User: The target is a Uma2 family endonuclease from Planctomycetia.

Target sequence: MPTKTKPRLTTADELFEQPADGYRYELVAGELRMMSPAGGRHGRIAYRIAQILGNHVDANQLGVVFAAETGFKIEEDPDTVLAPDVAFITQNRYEQIEDDTAYLPIPPDFVGEVTSPSDRFSRVESKAFAWLDAGVKLVLLVDPQTETIHAYRSRNNINVYQSSETIDCSDAVAGWNLDANKVFKS

Starting minibinder: MLASVAFEMPAAAAGDAEIQDMLRRQRAIHERIAARLGLGDNYYIESEVTPDDEDGDYIVIRSRLFRREQ

Expert: All structures and binding outcomes here are computed predictions, not measurements.

User: What does glutamine in place of the binder's Leu2 do?

Expert: Leu2, on the first strand, rests against target Arg8. The modelled interaction stays about as strong, so the starting sequence remains the working design. Gln2 trades that packing for a backbone hydrogen bond to the same arginine.

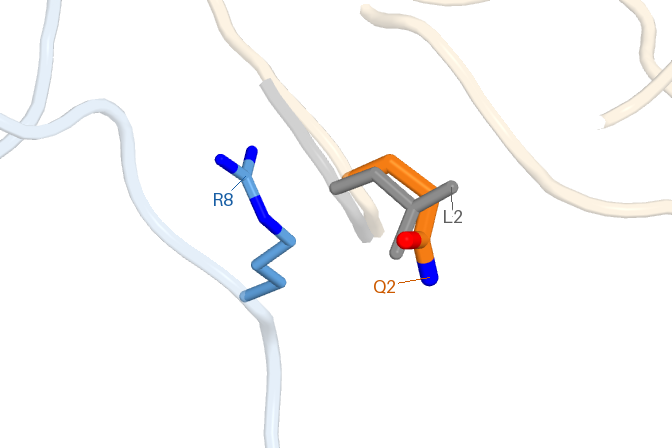
Glutamine (orange) in place of Leu2 (gray), with target Arg8 (blue). Only one of the repeated predictions is pictured each time, with dashes for its possible hydrogen bonds; the text follows the consensus of the predictions, so the two can differ.

User: And methionine in place of Leu37?

Expert: Leu37, in the binder's helix, also touches target Arg8. Predicted affinity is essentially unchanged, and leucine stays. Methionine keeps the contact, probably because it offers a similar nonpolar surface.

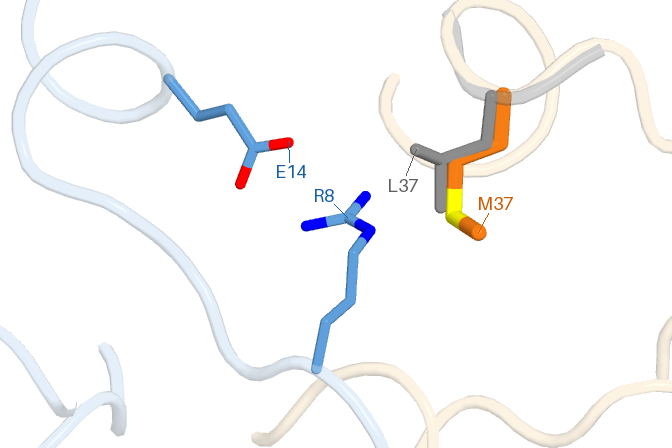
Methionine in place of Leu37, with target Arg8 and Glu14.

User: What about methionine in place of Tyr58?

Expert: Tyr58, on the third strand, lies against target Arg120 and hydrogen-bonds to the backbone of target Ser118. The variant performs comparably in silico and is not kept. Met58 makes no lasting contact, but binder Asp55 now meets target Arg120 and binder Arg36 forms a salt bridge with target Glu14, which may compensate.

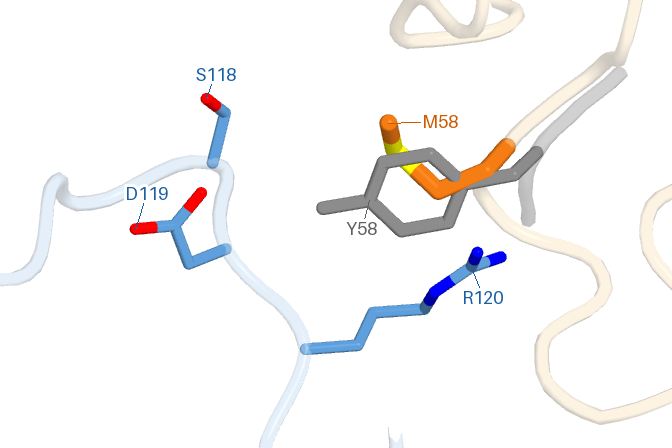
Methionine in place of Tyr58, with target Ser118, Asp119 and Arg120.

User: Suppose tryptophan goes in place of Phe7, and lysine in place of Glu54?

Expert: Phe7, on the first strand, contacts target Tyr23, Met34 and Met35. Glu54, in a loop, pairs with target Arg120 and hydrogen-bonds to Ser122. Binding is about as likely, by the model, and neither change is adopted. Trp7 keeps the ring's contacts and adds target Ser36, while Lys54 disengages. Binder Arg25 and Arg32 gain polar contacts, so gains and losses may cancel.

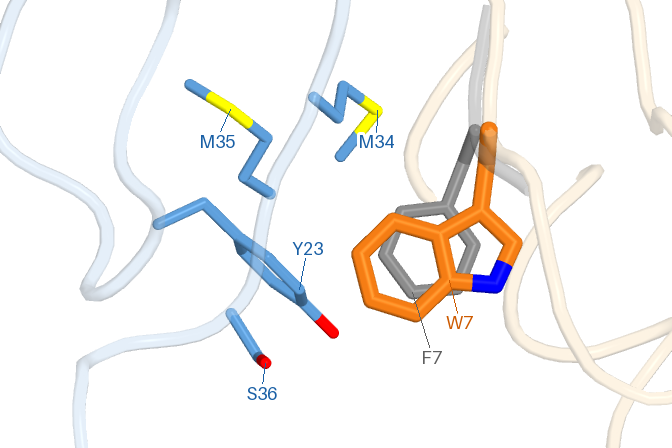
Tryptophan in place of Phe7, with target Tyr23, Met34, Met35 and Ser36.

User: How about isoleucine in place of Phe7, with asparagine in place of Arg62?

Expert: Phe7 covers the patch around target Met34, and Arg62, on the third strand, forms a salt bridge with target Glu31. The pair is predicted to destabilize the complex and is dropped. Ile7 reaches only target Met34, Asn62 has no steady partner, and the helix's contacts shift. Reduced packing or the lost charge pair could be responsible.

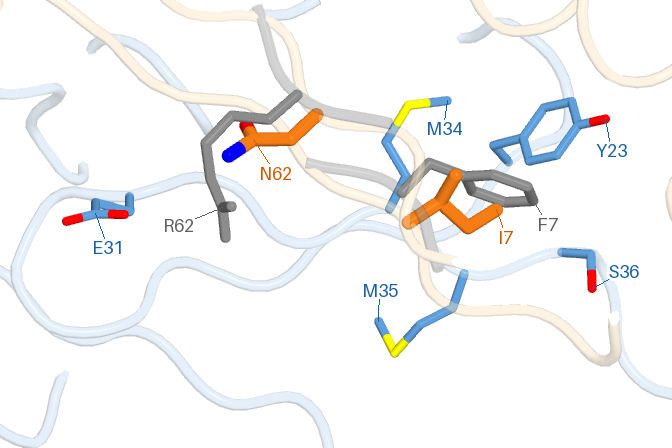
Isoleucine in place of Phe7 and asparagine in place of Arg62, with target Tyr23, Glu31 and Met34 to Ser36.

User: What happens with alanine in place of Arg36?

Expert: From the helix, Arg36 touches target Glu14 and pairs with Glu17. Expected affinity holds level, and the working design stands. Alanine gives up these contacts, suggesting that they contribute little, as is common for salt bridges exposed to water.

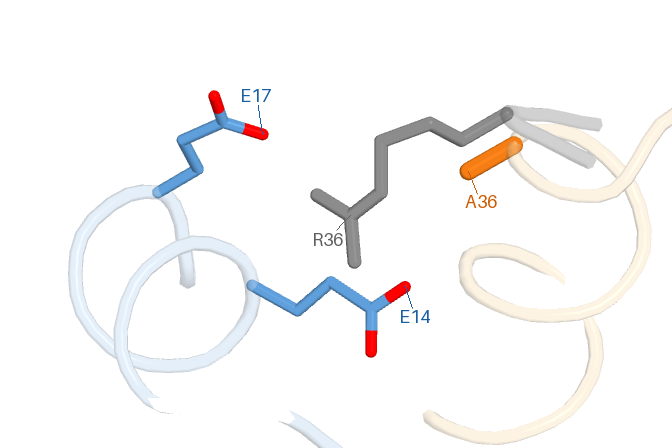
Alanine in place of Arg36, with target Glu14 and Glu17.

User: And methionine in place of Ala6, plus tryptophan in place of Gln26?

Expert: Ala6, on the first strand, makes backbone hydrogen bonds with target Leu32 and Met34, while Gln26, in the helix, only grazes that methionine. The modelled interaction gets stronger, and both changes enter the working design. Met6 keeps the backbone bonds and lies across target Glu31 and Arg33. Trp26 presses against target Tyr25 and Met34, hydrogen-bonding to the tyrosine, while binder Phe7 now touches only target Met34. The larger side chains probably bury more surface, though neither can be credited separately.

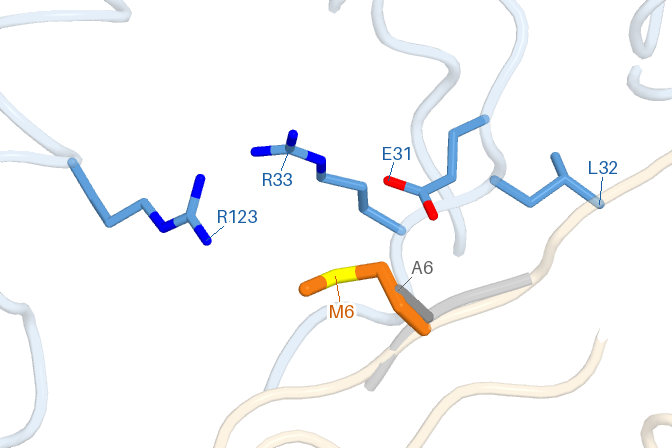
Methionine in place of Ala6, with target Glu31, Leu32, Arg33 and Arg123.

User: What does proline in place of Glu8 do?

Expert: Glu8, on the first strand, forms salt bridges with target Arg120 and Arg123. This change is expected to reduce affinity sharply, so glutamate stays. Pro8 merely brushes target Arg120, and binder Leu2, Val5 and Arg25 lose contacts too. Proline removes the negative charge and probably distorts the strand as well.

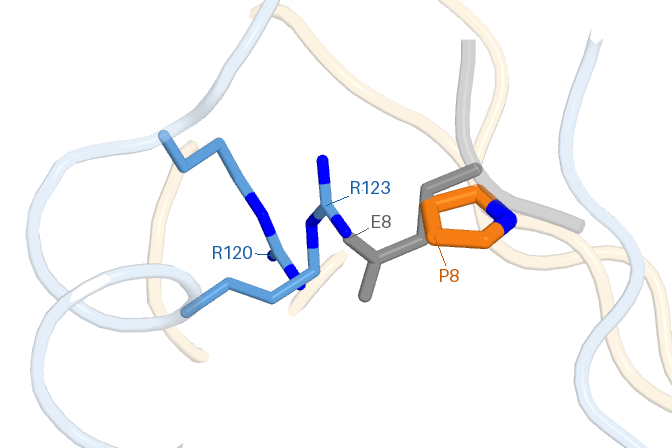
Proline in place of Glu8, with target Arg120 and Arg123.

User: And asparagine in place of Phe7?

Expert: Phe7 sits against target Met34. The variant is far less likely to bind, by the model, and is discarded. Its placement is too uncertain to read contacts from, but a small polar amide is presumably a poor substitute for a ring beside methionine.

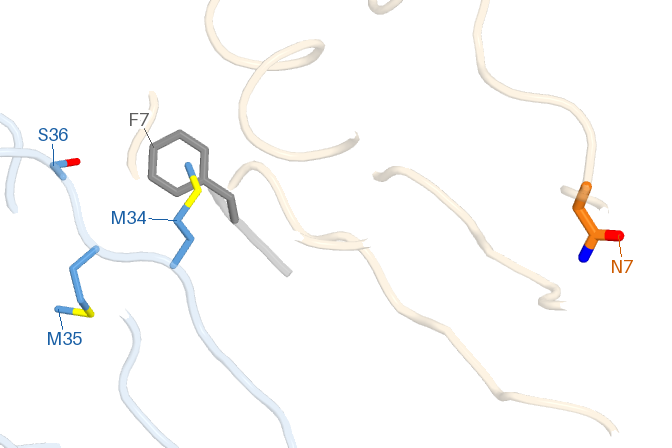
Asparagine in place of Phe7, overlaid on the earlier design's pose, with target Met34, Met35 and Ser36.

User: This round puts phenylalanine in place of Leu37 and asparagine in place of Tyr58. What follows?

Expert: Leu37 contacts target Arg8, and Tyr58 contacts target Arg120. The combination underperforms in silico and is set aside. Asn58 keeps its contact, but Phe37 hardly reaches target Arg8, and binder Leu2 loses its hold there. The bulkier ring may unsettle that corner, although the changes are not tested separately.

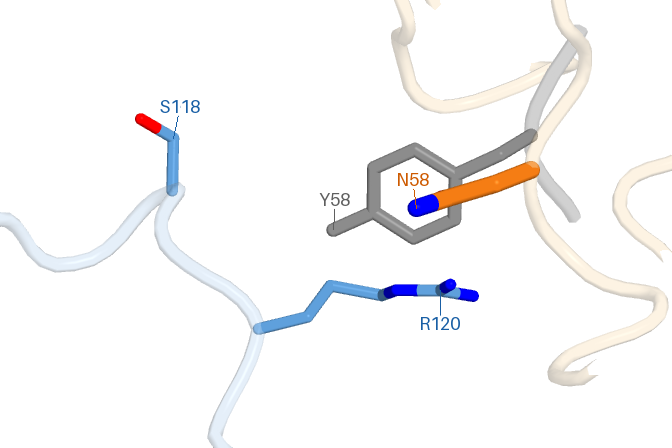
Asparagine in place of Tyr58, with target Ser118 and Arg120.

User: What about methionine in place of Phe7, with proline in place of Arg32?

Expert: Phe7 meets target Met34, and Arg32, in the helix, leans on target Pro19. Here the modelled interaction gets weaker, so neither is retained. Met7 still reaches target Met34, but Pro32 has no steady contact, and binder Val5, Arg25 and Trp26 lose interactions. Proline may disrupt the helix, and losing the aromatic ring could also matter.

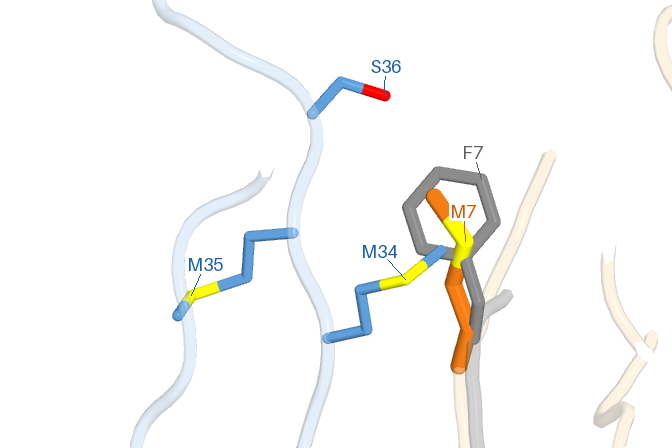
Methionine in place of Phe7, with target Met34, Met35 and Ser36.

User: And aspartate in place of Glu54?

Expert: In the working design, Glu54 only skims target Arg120. The complex is predicted to be about as stable, and glutamate remains. Asp54 is just as peripheral, which probably explains why shortening the side chain matters little.

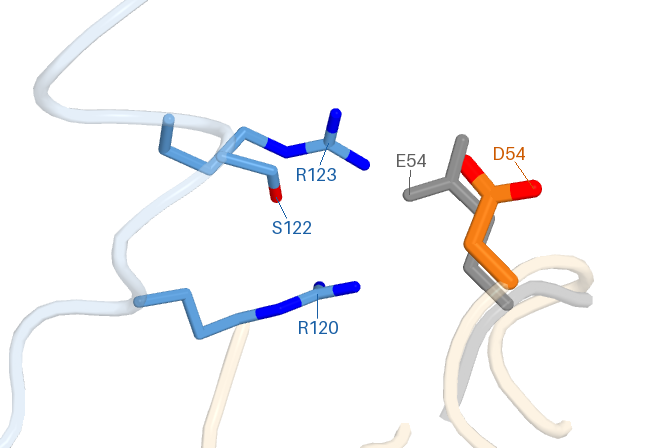
Aspartate in place of Glu54, with target Arg120, Ser122 and Arg123.

User: How does lysine in place of Arg25 fare?

Expert: Arg25, in the helix, hydrogen-bonds to the backbone of target Asp21 and rests on target Tyr23. Lysine is expected to enhance affinity and joins the working design. It preserves those interactions and also nestles against target Asp21. Its slimmer tip may fit this loop better while carrying the same charge.

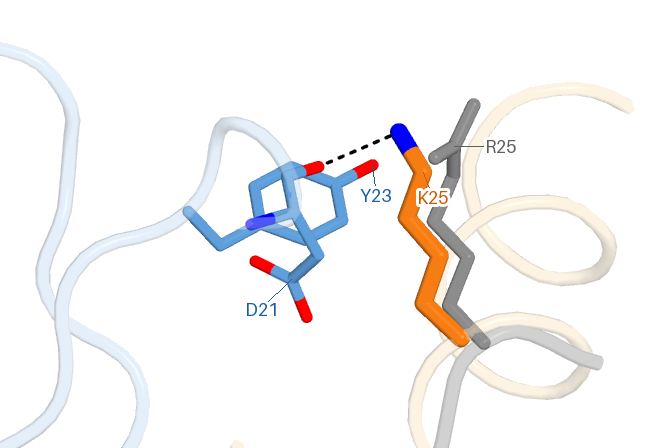
Lysine in place of Arg25, with target Asp21 and Tyr23.

User: What about tyrosine in place of Glu18?

Expert: Glu18, in the helix, scarcely reaches target Tyr23. Predicted binding hardly moves, so the change is left out. Tyr18 does settle against that tyrosine, and binder Glu8 adds packing with target Arg123. The contacts do not explain why this brings no gain.

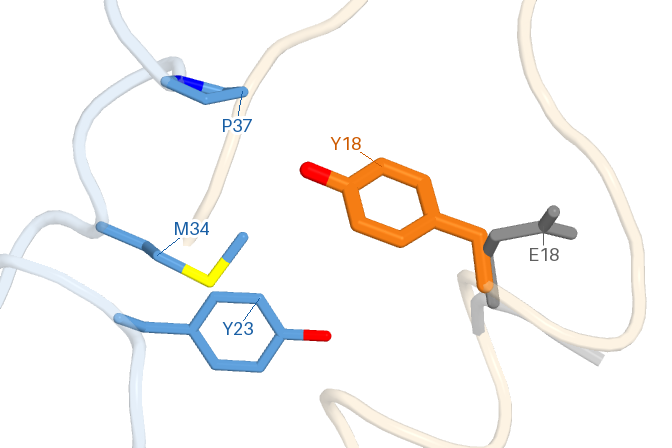
Tyrosine in place of Glu18, with target Tyr23, Met34 and Pro37.

User: And tyrosine in place of Phe7, together with arginine in place of Glu8?

Expert: Phe7 touches target Met34, while Glu8 pairs with target Arg120 and Arg123. Together the changes are predicted to destabilize the complex, and both are dropped. Tyr7 keeps the packing and adds a hydrogen bond to target Ser36, but Arg8 brings positive charge close to the target's arginines. Repulsion is the likelier cause, though this round does not isolate it.

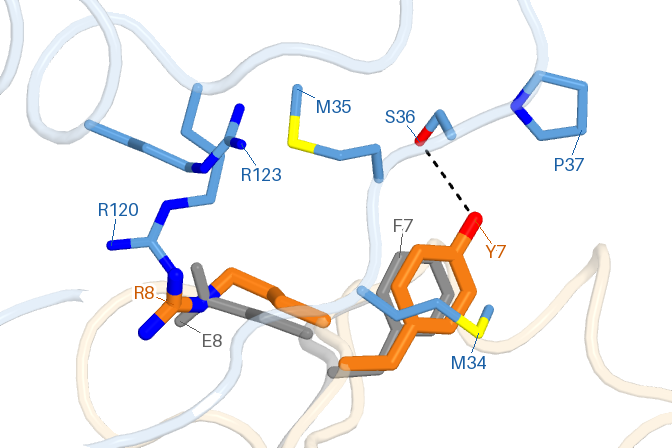
Tyrosine in place of Phe7 and arginine in place of Glu8, with target Met34 to Pro37, Arg120 and Arg123.

User: What comes of valine in place of Ile29 and tyrosine in place of Arg62?

Expert: Ile29, in the helix, fits against target Gln18, Tyr25 and Leu32, and Arg62 pairs with target Glu31. The variant underperforms severely in silico and is not kept. No reliable binding arrangement emerges, so its contacts are unknown. Valine may leave a gap and tyrosine cannot supply the salt bridge, but their shares cannot be separated.

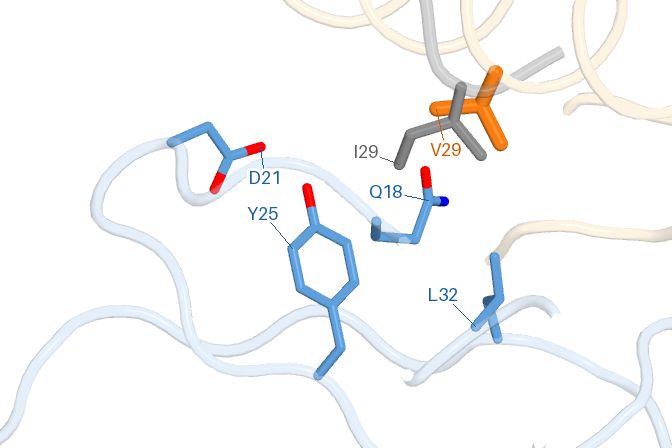
Valine in place of Ile29, with target Gln18, Asp21, Tyr25 and Leu32.

User: Which design is best overall, and what does this target want?

Expert: The best carries methionine in place of Ala6, lysine in place of Arg25 and tryptophan in place of Gln26. It outperforms the start in silico, with a confidently predicted interface.

Final sequence: MLASVMFEMPAAAAGDAEIQDMLRKWRAIHERIAARLGLGDNYYIESEVTPDDEDGDYIVIRSRLFRREQ

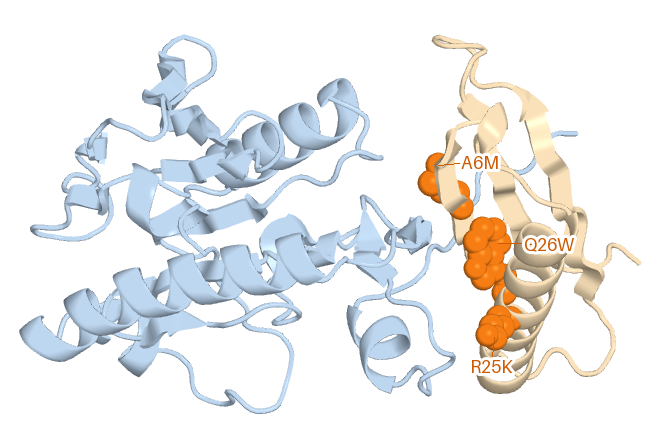
The final complex, with the target pale blue, the binder pale orange and the changed side chains as orange spheres.

The predictions favor a binder strand whose positions 4 and 6 pair with the backbone of target Leu32 and Met34. Along it, they favor a large aromatic residue at 7, against target Met34, and an acidic one at 8, facing target Arg120 and Arg123. Methionine at 6 and tryptophan at 26 help as a pair. In the binder's helix, lysine suits 25, while Trp26 and Ile29 cover the nonpolar surface around target Tyr25. Leu37, Ile29 and Arg62 on the binder seem worth keeping, though that evidence comes from combined changes.

Binder positions 2, 18, 36 and 54 tolerate the substitutions tried, and 37 and 58 accept methionine. The predictions argue against a small polar residue at 7 and proline at 8, and, less directly, against positive charge at 8 or proline within the helix.